The surface this nanobody covers is a mostly helical patch of a MmcQ/YjbR family DNA-binding protein from a Chloroflexota bacterium, where leucines lie among charged side chains. All structures and binding effects described here are predicted by computation, not measured in a laboratory.

Target: MSPAGDPLADLPDDTLAGLFERLAKELTEVTAADSPKGTDYRRGDRIFAAVDGGAAEVRLDPEVAEAATRTSHTTISGRGPGWVRFEPPSVDTFALDRAGAWFLSAWRAAER

Starting nanobody: EVQLVESGGGLVQAGGSLRLSCVASGITDPLLSMAWYRQPPGNERDWVATIILSFTLYADSVKGRFTVSRDNAKNTLYLQMNSLEPEDTATYYCWDALRIIWGQGTLVTVSS

Structure prediction before any mutation:
Amino acid sequence: MSPAGDPLADLPDDTLAGLFERLAKELTEVTAADSPKGTDYRRGDRIFAAVDGGAAEVRLDPEVAEAATRTSHTTISGRGPGWVRFEPPSVDTFALDRAGAWFLSAWRAAER
Amino acid sequence: EVQLVESGGGLVQAGGSLRLSCVASGITDPLLSMAWYRQPPGNERDWVATIILSFTLYADSVKGRFTVSRDNAKNTLYLQMNSLEPEDTATYYCWDALRIIWGQGTLVTVSS
């Protein structure tokens, strides 16, 4: 077994906004732009995620979006088809794990 | 035809250590978002630890005792488990969040 691998660091305590900012910096084709509500994230021309007043919104494939609403504090977003809004009362490690996974899923789905 | 195969489970006494491996086959992309879950006997599957890009996250119950790592050259995810407790007894599963694939699981039994 080789000890070789990519450097890893514990994700710091963070807001959902801070989490998305950190993940976006490591992904290709992602741009962040200010919006009236917070920050929008695009892959090329497609918006796939946003932070709105501390809540996370992500654009998922329909089946994934449906499954995502089974998570507490997760609802369908008014942004359009496939969008879910995640607004936990506090941001613990579970919330970071969920929002992080959804951000990557949304980024992958925005590949066109 | 991506497959995840866990290994390294077994019987260990409380206070002991064990290292699990999850080998991914049939992939062409790096392992970007991978996690370990565990299912205690008769219970639901619980999140344990995640690697997302260059970051790690841990459930509170394992932080400081478990370390997740990745070797992209071998397409392998690892879980180093130290200071094991009987409550850590479970089948441990590897999960690829982007491909939405579970491994078959490896049983860890921690005796008092």

Numbering is sequential along each chain rather than following an antibody scheme. The binder's CDR2 lies across target L23, E26 and L104 and reaches toward D97, while CDR1 and CDR3 approach target R108. Each mutant is built from and compared with the working design, the best so far.

## Positions 57 and 100

Q: What does L57→E + I100→V do to the starting nanobody?

A: The pair is predicted to be strongly deleterious. In CDR2, L57 rests against target L11, L96 and D97. Glutamate keeps only L11 and brings its negative charge near target D10, a likely source of repulsion. In CDR3, position 100 trades a glancing contact with target V64 for packing against T71, and the binder repositions. Neither substitution can be blamed alone.

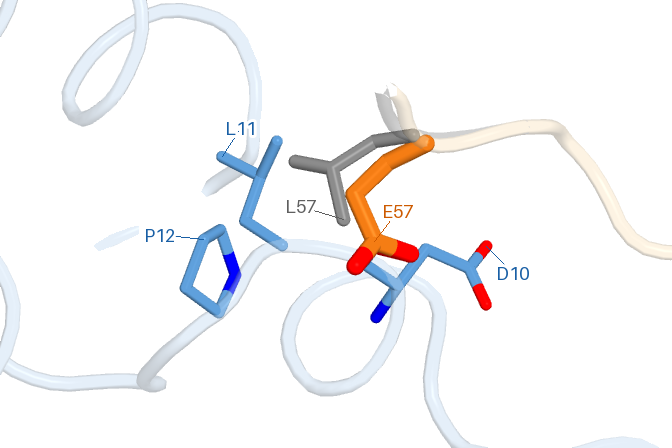
L57→E near target D10, L11 and P12, with the old binder overlaid on the new pose; in close-ups the old side chain is gray, the new one orange and the target's residues blue. These views use one predicted model apiece and draw its polar contacts as dashes; the discussion ignores those that don't recur across predictions.

## Positions 54 and 55

Q: How does S54→D + F55→I fare in CDR2?

A: It is predicted to be very harmful, and the mutant cannot be reliably placed on the target. Beforehand, S54 hydrogen-bonds to target E26 and A9, while F55 lies against L11, R22, L23 and E26. Aspartate would put a negative charge beside E26, a plausible cause, though isoleucine may contribute.

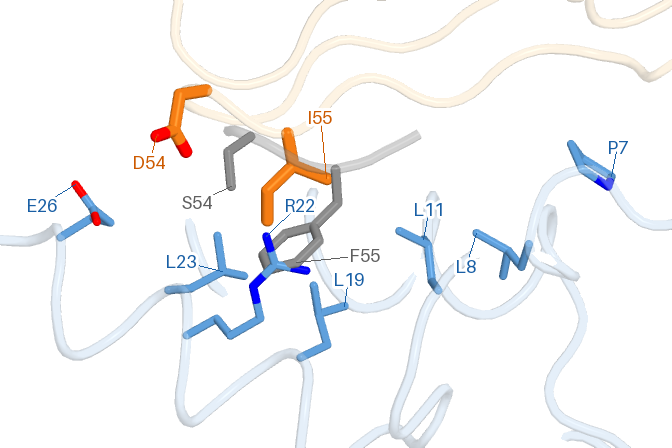
F55→I + S54→D with target P7, L8, L11, L19, R22, L23 and E26.

## Position 50

Q: What follows from T50→S in CDR2?

A: The substitution is predicted to be beneficial and enters the working design. Serine keeps threonine's hydrogen bond to target D97, and binder I52 now touches D97 too. Shedding a methyl group may let the loop settle more closely.

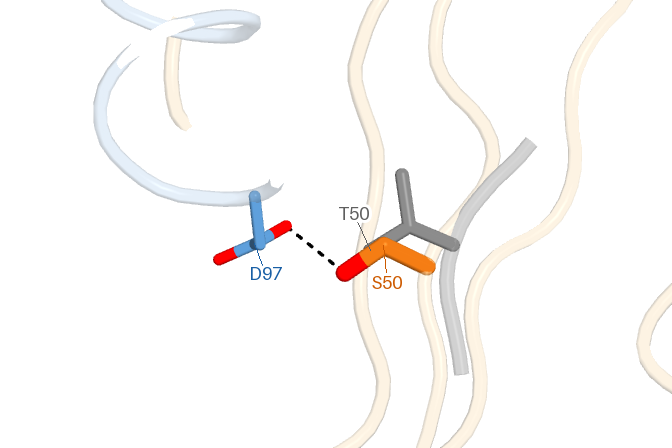
T50→S beside target D97.

## Positions 54 and 100

Q: What is the effect of S54→G + I100→R?

A: Together they are predicted to be damaging. Glycine retains the backbone hydrogen bond with target A9 but loses serine's bonds to E26. Arginine lies against target V64, as isoleucine does. The missing E26 bonds are the more visible explanation, although the pairing leaves that unproven.

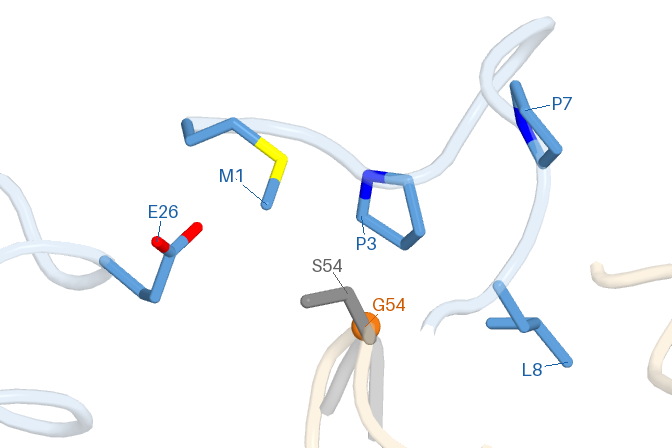
S54→G with target M1, P3, P7, L8 and E26.

## Position 55

Q: What happens with F55→G?

A: This mutant is predicted to be harmful. The ring covers target L11, R22, L23 and E26, whereas glycine only grazes A9 and L11. Binder T56 gains a hydrogen bond to the target's D10 backbone, apparently too little to make up for the lost nonpolar packing.

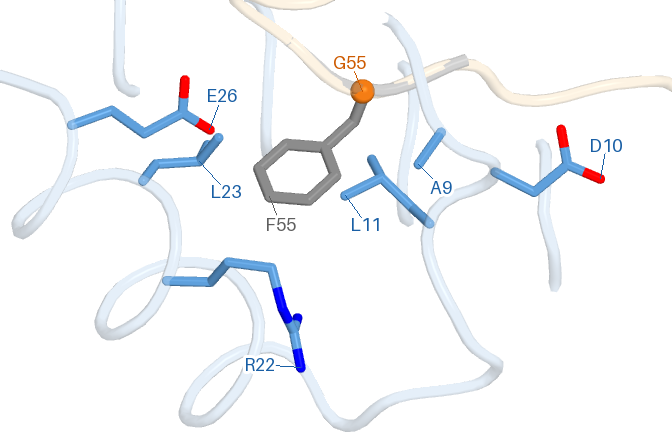
F55→G with target A9, D10, L11, R22, L23 and E26.

## Position 53

Q: How does L53→S in CDR2 compare with the working design?

A: Serine is predicted to be deleterious. Leucine nestles among target L23, E26, L27 and L104. Serine hydrogen-bonds to E26 and still touches L104, but gives up L23 and L27. The binder moves, gaining CDR1 contacts while its framework residue W47 leaves target F94 and D97. A small polar group seems a poor fit for this leucine-rich patch.

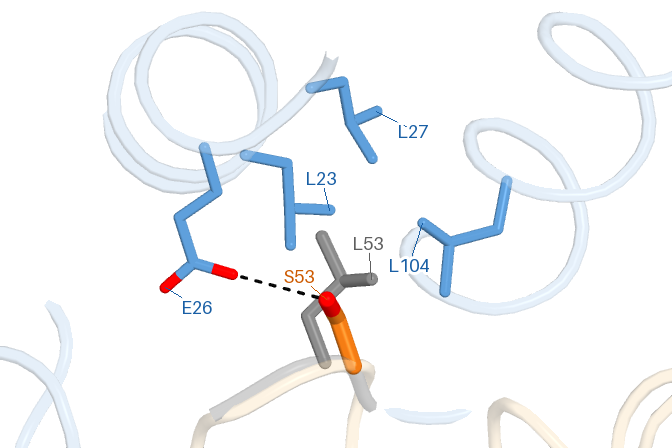
L53→S with target L23, E26, L27 and L104.

## Position 50 with alanine

Q: What does S50→A change?

A: It is predicted to be neutral, and the working design keeps serine. Alanine sits against target D97 without serine's hydrogen bond, while binder W47 forms a bond to D97 instead. The hydroxyl therefore looks dispensable, perhaps because W47 compensates.

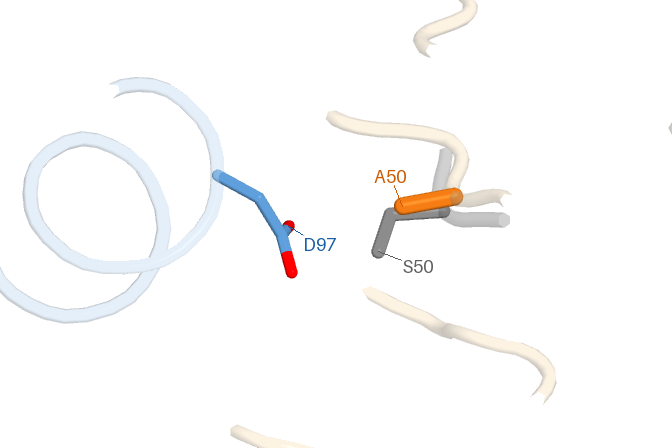
S50→A beside target D97.

## Position 52

Q: What comes of I52→T in CDR2?

A: The prediction is that it is severely damaging. Isoleucine fits against target L23, D97 and G100, while the smaller, more polar threonine only brushes G100 and L104. Backbone hydrogen bonds from binder S54 and T56 to target A9 and L11 also disappear. Isoleucine's nonpolar bulk probably holds the loop in place.

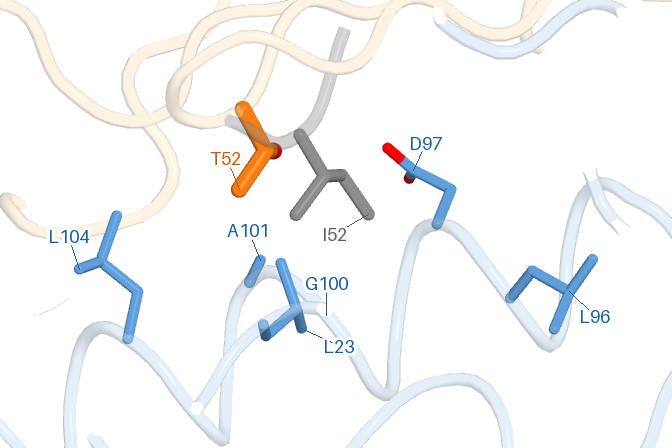
I52→T with target L23, L96, D97, G100, A101 and L104.

## Position 57

Q: How does the design respond to L57→W?

A: Tryptophan is predicted to be harmful. It lies against target L11 and P12, giving up leucine's contacts with L96 and D97. The binder settles differently, with its Y37 reaching target F94 as its W47 leaves F94 and D97. The large ring may not fit where leucine does.

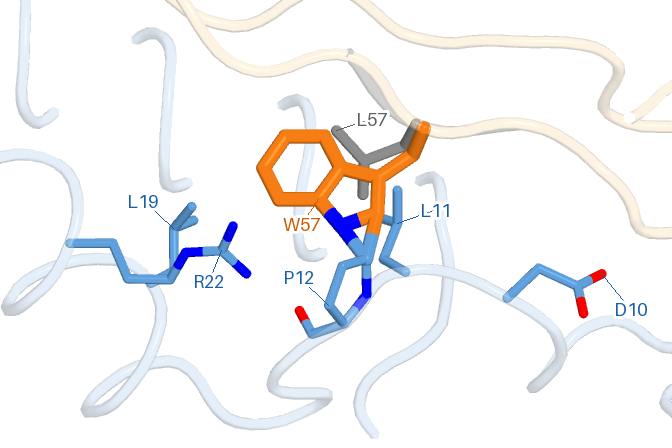
L57→W with target D10, L11, P12, L19 and R22, the old binder overlaid on the new pose.

## Positions 55 and 100

Q: What does F55→V + I100→L bring?

A: The combination is predicted to be advantageous, and both substitutions join the working design. Valine keeps phenylalanine's contacts with target R22 and L23 and adds L19, while leaving L11 and E26. L100 has only a faint contact with target V64. Other binder contacts with target L8 and A9 fall away, so they appear nonessential. A compact nonpolar side chain may suit the space between L19 and L23, but the credit belongs to the pair.

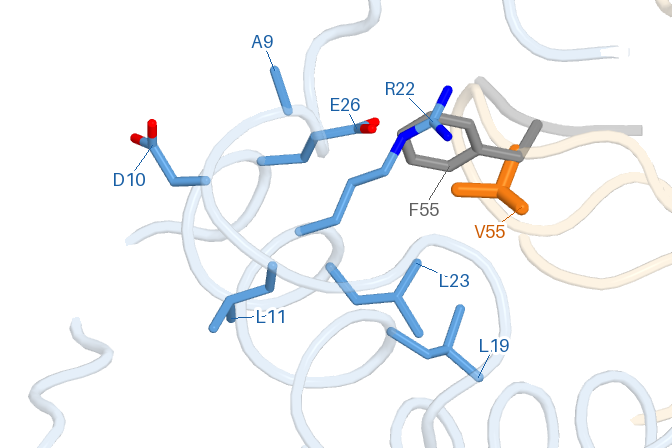
F55→V with target A9, D10, L11, L19, R22, L23 and E26.

## Positions 53 and 54

Q: What is the result of L53→K + S54→T?

A: This mutant is predicted to be highly deleterious. Lysine touches target E26 and L27 and hydrogen-bonds to the E26 backbone, but loses leucine's hold on L23 and L104. Threonine preserves the bonds to E26 and adds one to target R22. As with L53→S, new polar contacts apparently fail to replace nonpolar packing, though threonine's share is unknown.

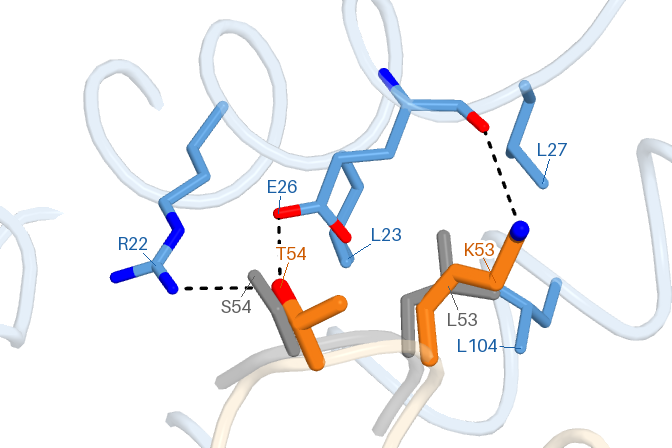
L53→K + S54→T with target R22, L23, E26, L27 and L104.

## Position 29

Q: What does D29→N do in CDR1?

A: It is predicted to be tolerated, with no real change, and aspartate stays. D29 forms a salt bridge with target R108, whereas the uncharged asparagine has no lasting target contact. The bridge seems to add little, perhaps because water competes for both charges.

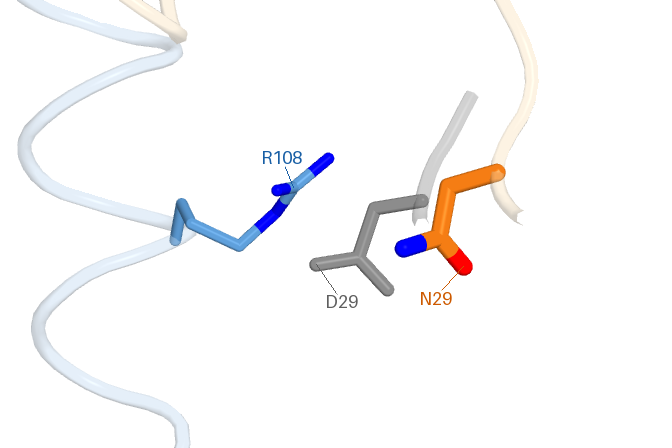
D29→N near target R108.

## Position 50 with asparagine

Q: How does S50→N turn out?

A: A strongly harmful effect is predicted. Asparagine hydrogen-bonds to target D97 as serine does, yet binder L32, V55 and L57 lose contact with target L104, L19 and D97, respectively. The larger side chain may wedge the surfaces apart. Taken with threonine and alanine, this suggests that small size matters more here than hydrogen bonding.

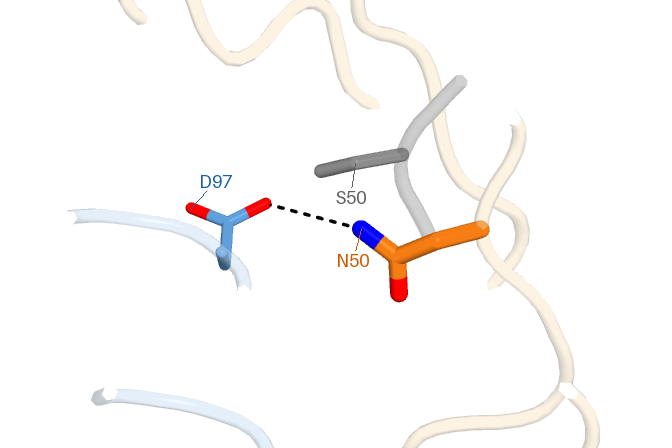
S50→N beside target D97.

## Positions 50 and 55

Q: What happens with S50→T + V55→K?

A: The pair is predicted to be very damaging, with no dependable binding arrangement. In the working design, S50 bonds to target D97 and V55 sits against L19, R22 and L23. Threonine reverses an earlier gain but is compatible with the starting complex. That points toward lysine, whose positive charge would lie among leucines and beside R22, although it is not tested alone.

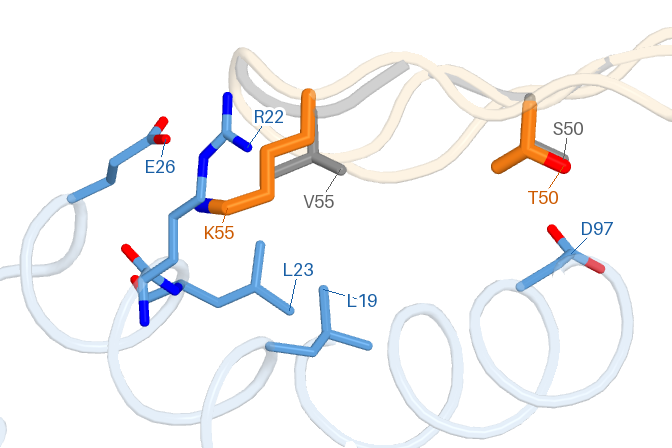
V55→K + S50→T with target L19, R22, L23, E26 and D97, the mutant overlaid on the earlier design's pose.

## Position 98

Q: What is the effect of L98→S in the binder's CDR3?

A: Serine is predicted to be strongly deleterious. Leucine covers target L104 and S105, and serine trades that packing for a hydrogen bond to target R108. Shielding the nonpolar L104 from water is probably worth much more than the new bond.

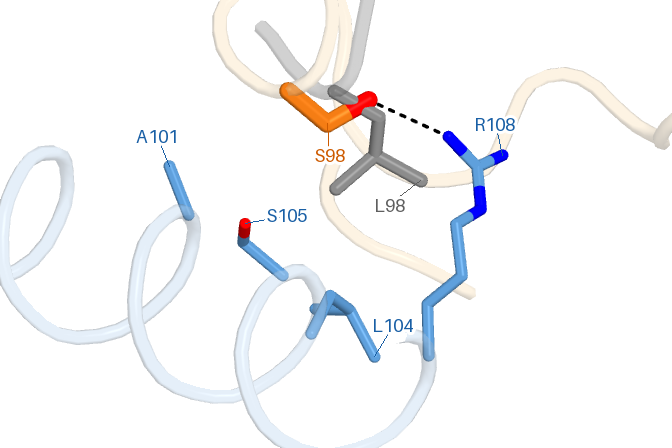
L98→S with target A101, L104, S105 and R108.

## Positions 52 and 54

Q: How does I52→T + S54→I fare?

A: It is predicted to be severely harmful, and its placement on the target is uncertain. In the working design, I52 meets target L23, G100 and L104, and S54 bonds to E26. I52→T is already costly alone in an earlier working design, and isoleucine at 54 has no hydroxyl to offer E26, so both may contribute.

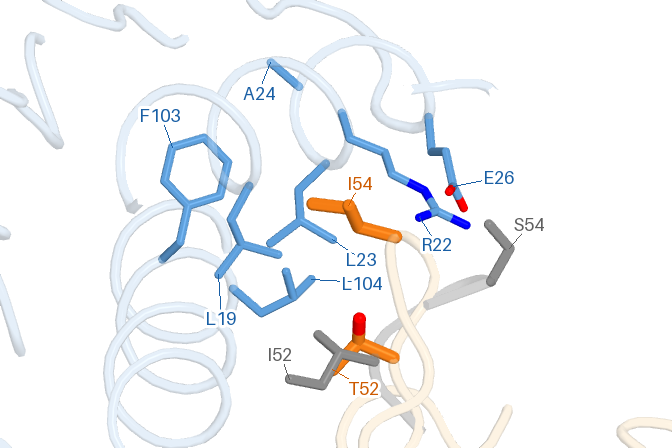
I52→T + S54→I with target L19, R22, L23, A24, E26, F103 and L104, the mutant overlaid on the earlier design's pose.

## Positions 29 and 50

Q: What follows from D29→T + S50→N?

A: These substitutions are predicted to be highly damaging, leaving no trustworthy model of the complex. Threonine removes the charge that pairs with target R108, and asparagine enlarges the residue facing target D97. Since D29→N is tolerated and S50→N alone is very costly, position 50 is the likelier cause.

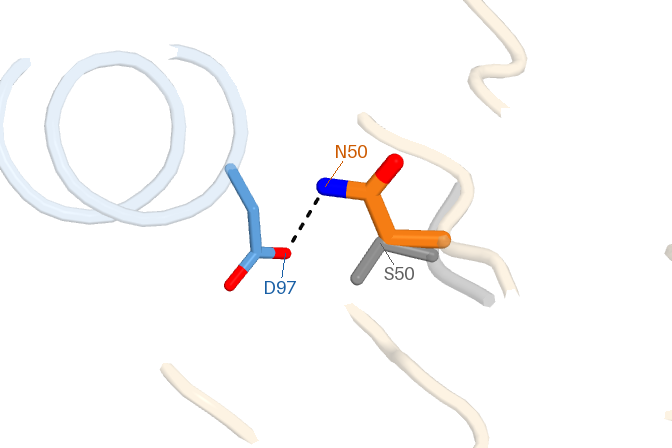
S50→N beside target D97.

## What this target wants

The best design carries T50→S + F55→V + I100→L. It is predicted to be far better than the starting nanobody, and its interface is modelled with confidence.

Final nanobody: EVQLVESGGGLVQAGGSLRLSCVASGITDPLLSMAWYRQPPGNERDWVASIILSVTLYADSVKGRFTVSRDNAKNTLYLQMNSLEPEDTATYYCWDALRLIWGQGTLVTVSS

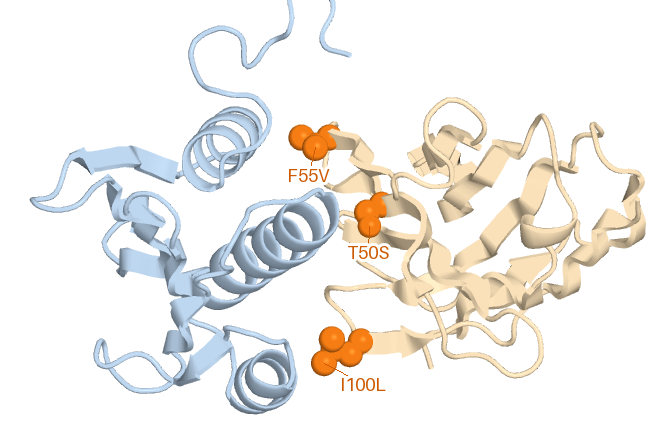
The whole final complex, with the target pale blue, the binder pale orange and the side chains that differ from the start as orange spheres.

The predictions favor nonpolar side chains over the target's leucines. Binder I52 and L53 cover target L23 and L104, binder L98 meets L104 from CDR3, and binder L57 rests on L96. Binder position 55 appears to need some nonpolar bulk, with valine against target L19 and L23 favored in combination with L100.

Facing target D97, binder position 50 does best with serine or alanine. Serine at binder position 54 is worth keeping for its bonds to target E26, though it is only ever replaced as part of a pair. The salt bridge from binder D29 to target R108 appears optional.

The predictions argue against polar residues at binder positions 52, 53 and 98, even when they add hydrogen bonds, and against asparagine at 50, glycine at 55 and tryptophan at 57. Paired mutants also suggest avoiding acids at 54 and 57, near target E26 and D10, and lysine at 55, near target R22.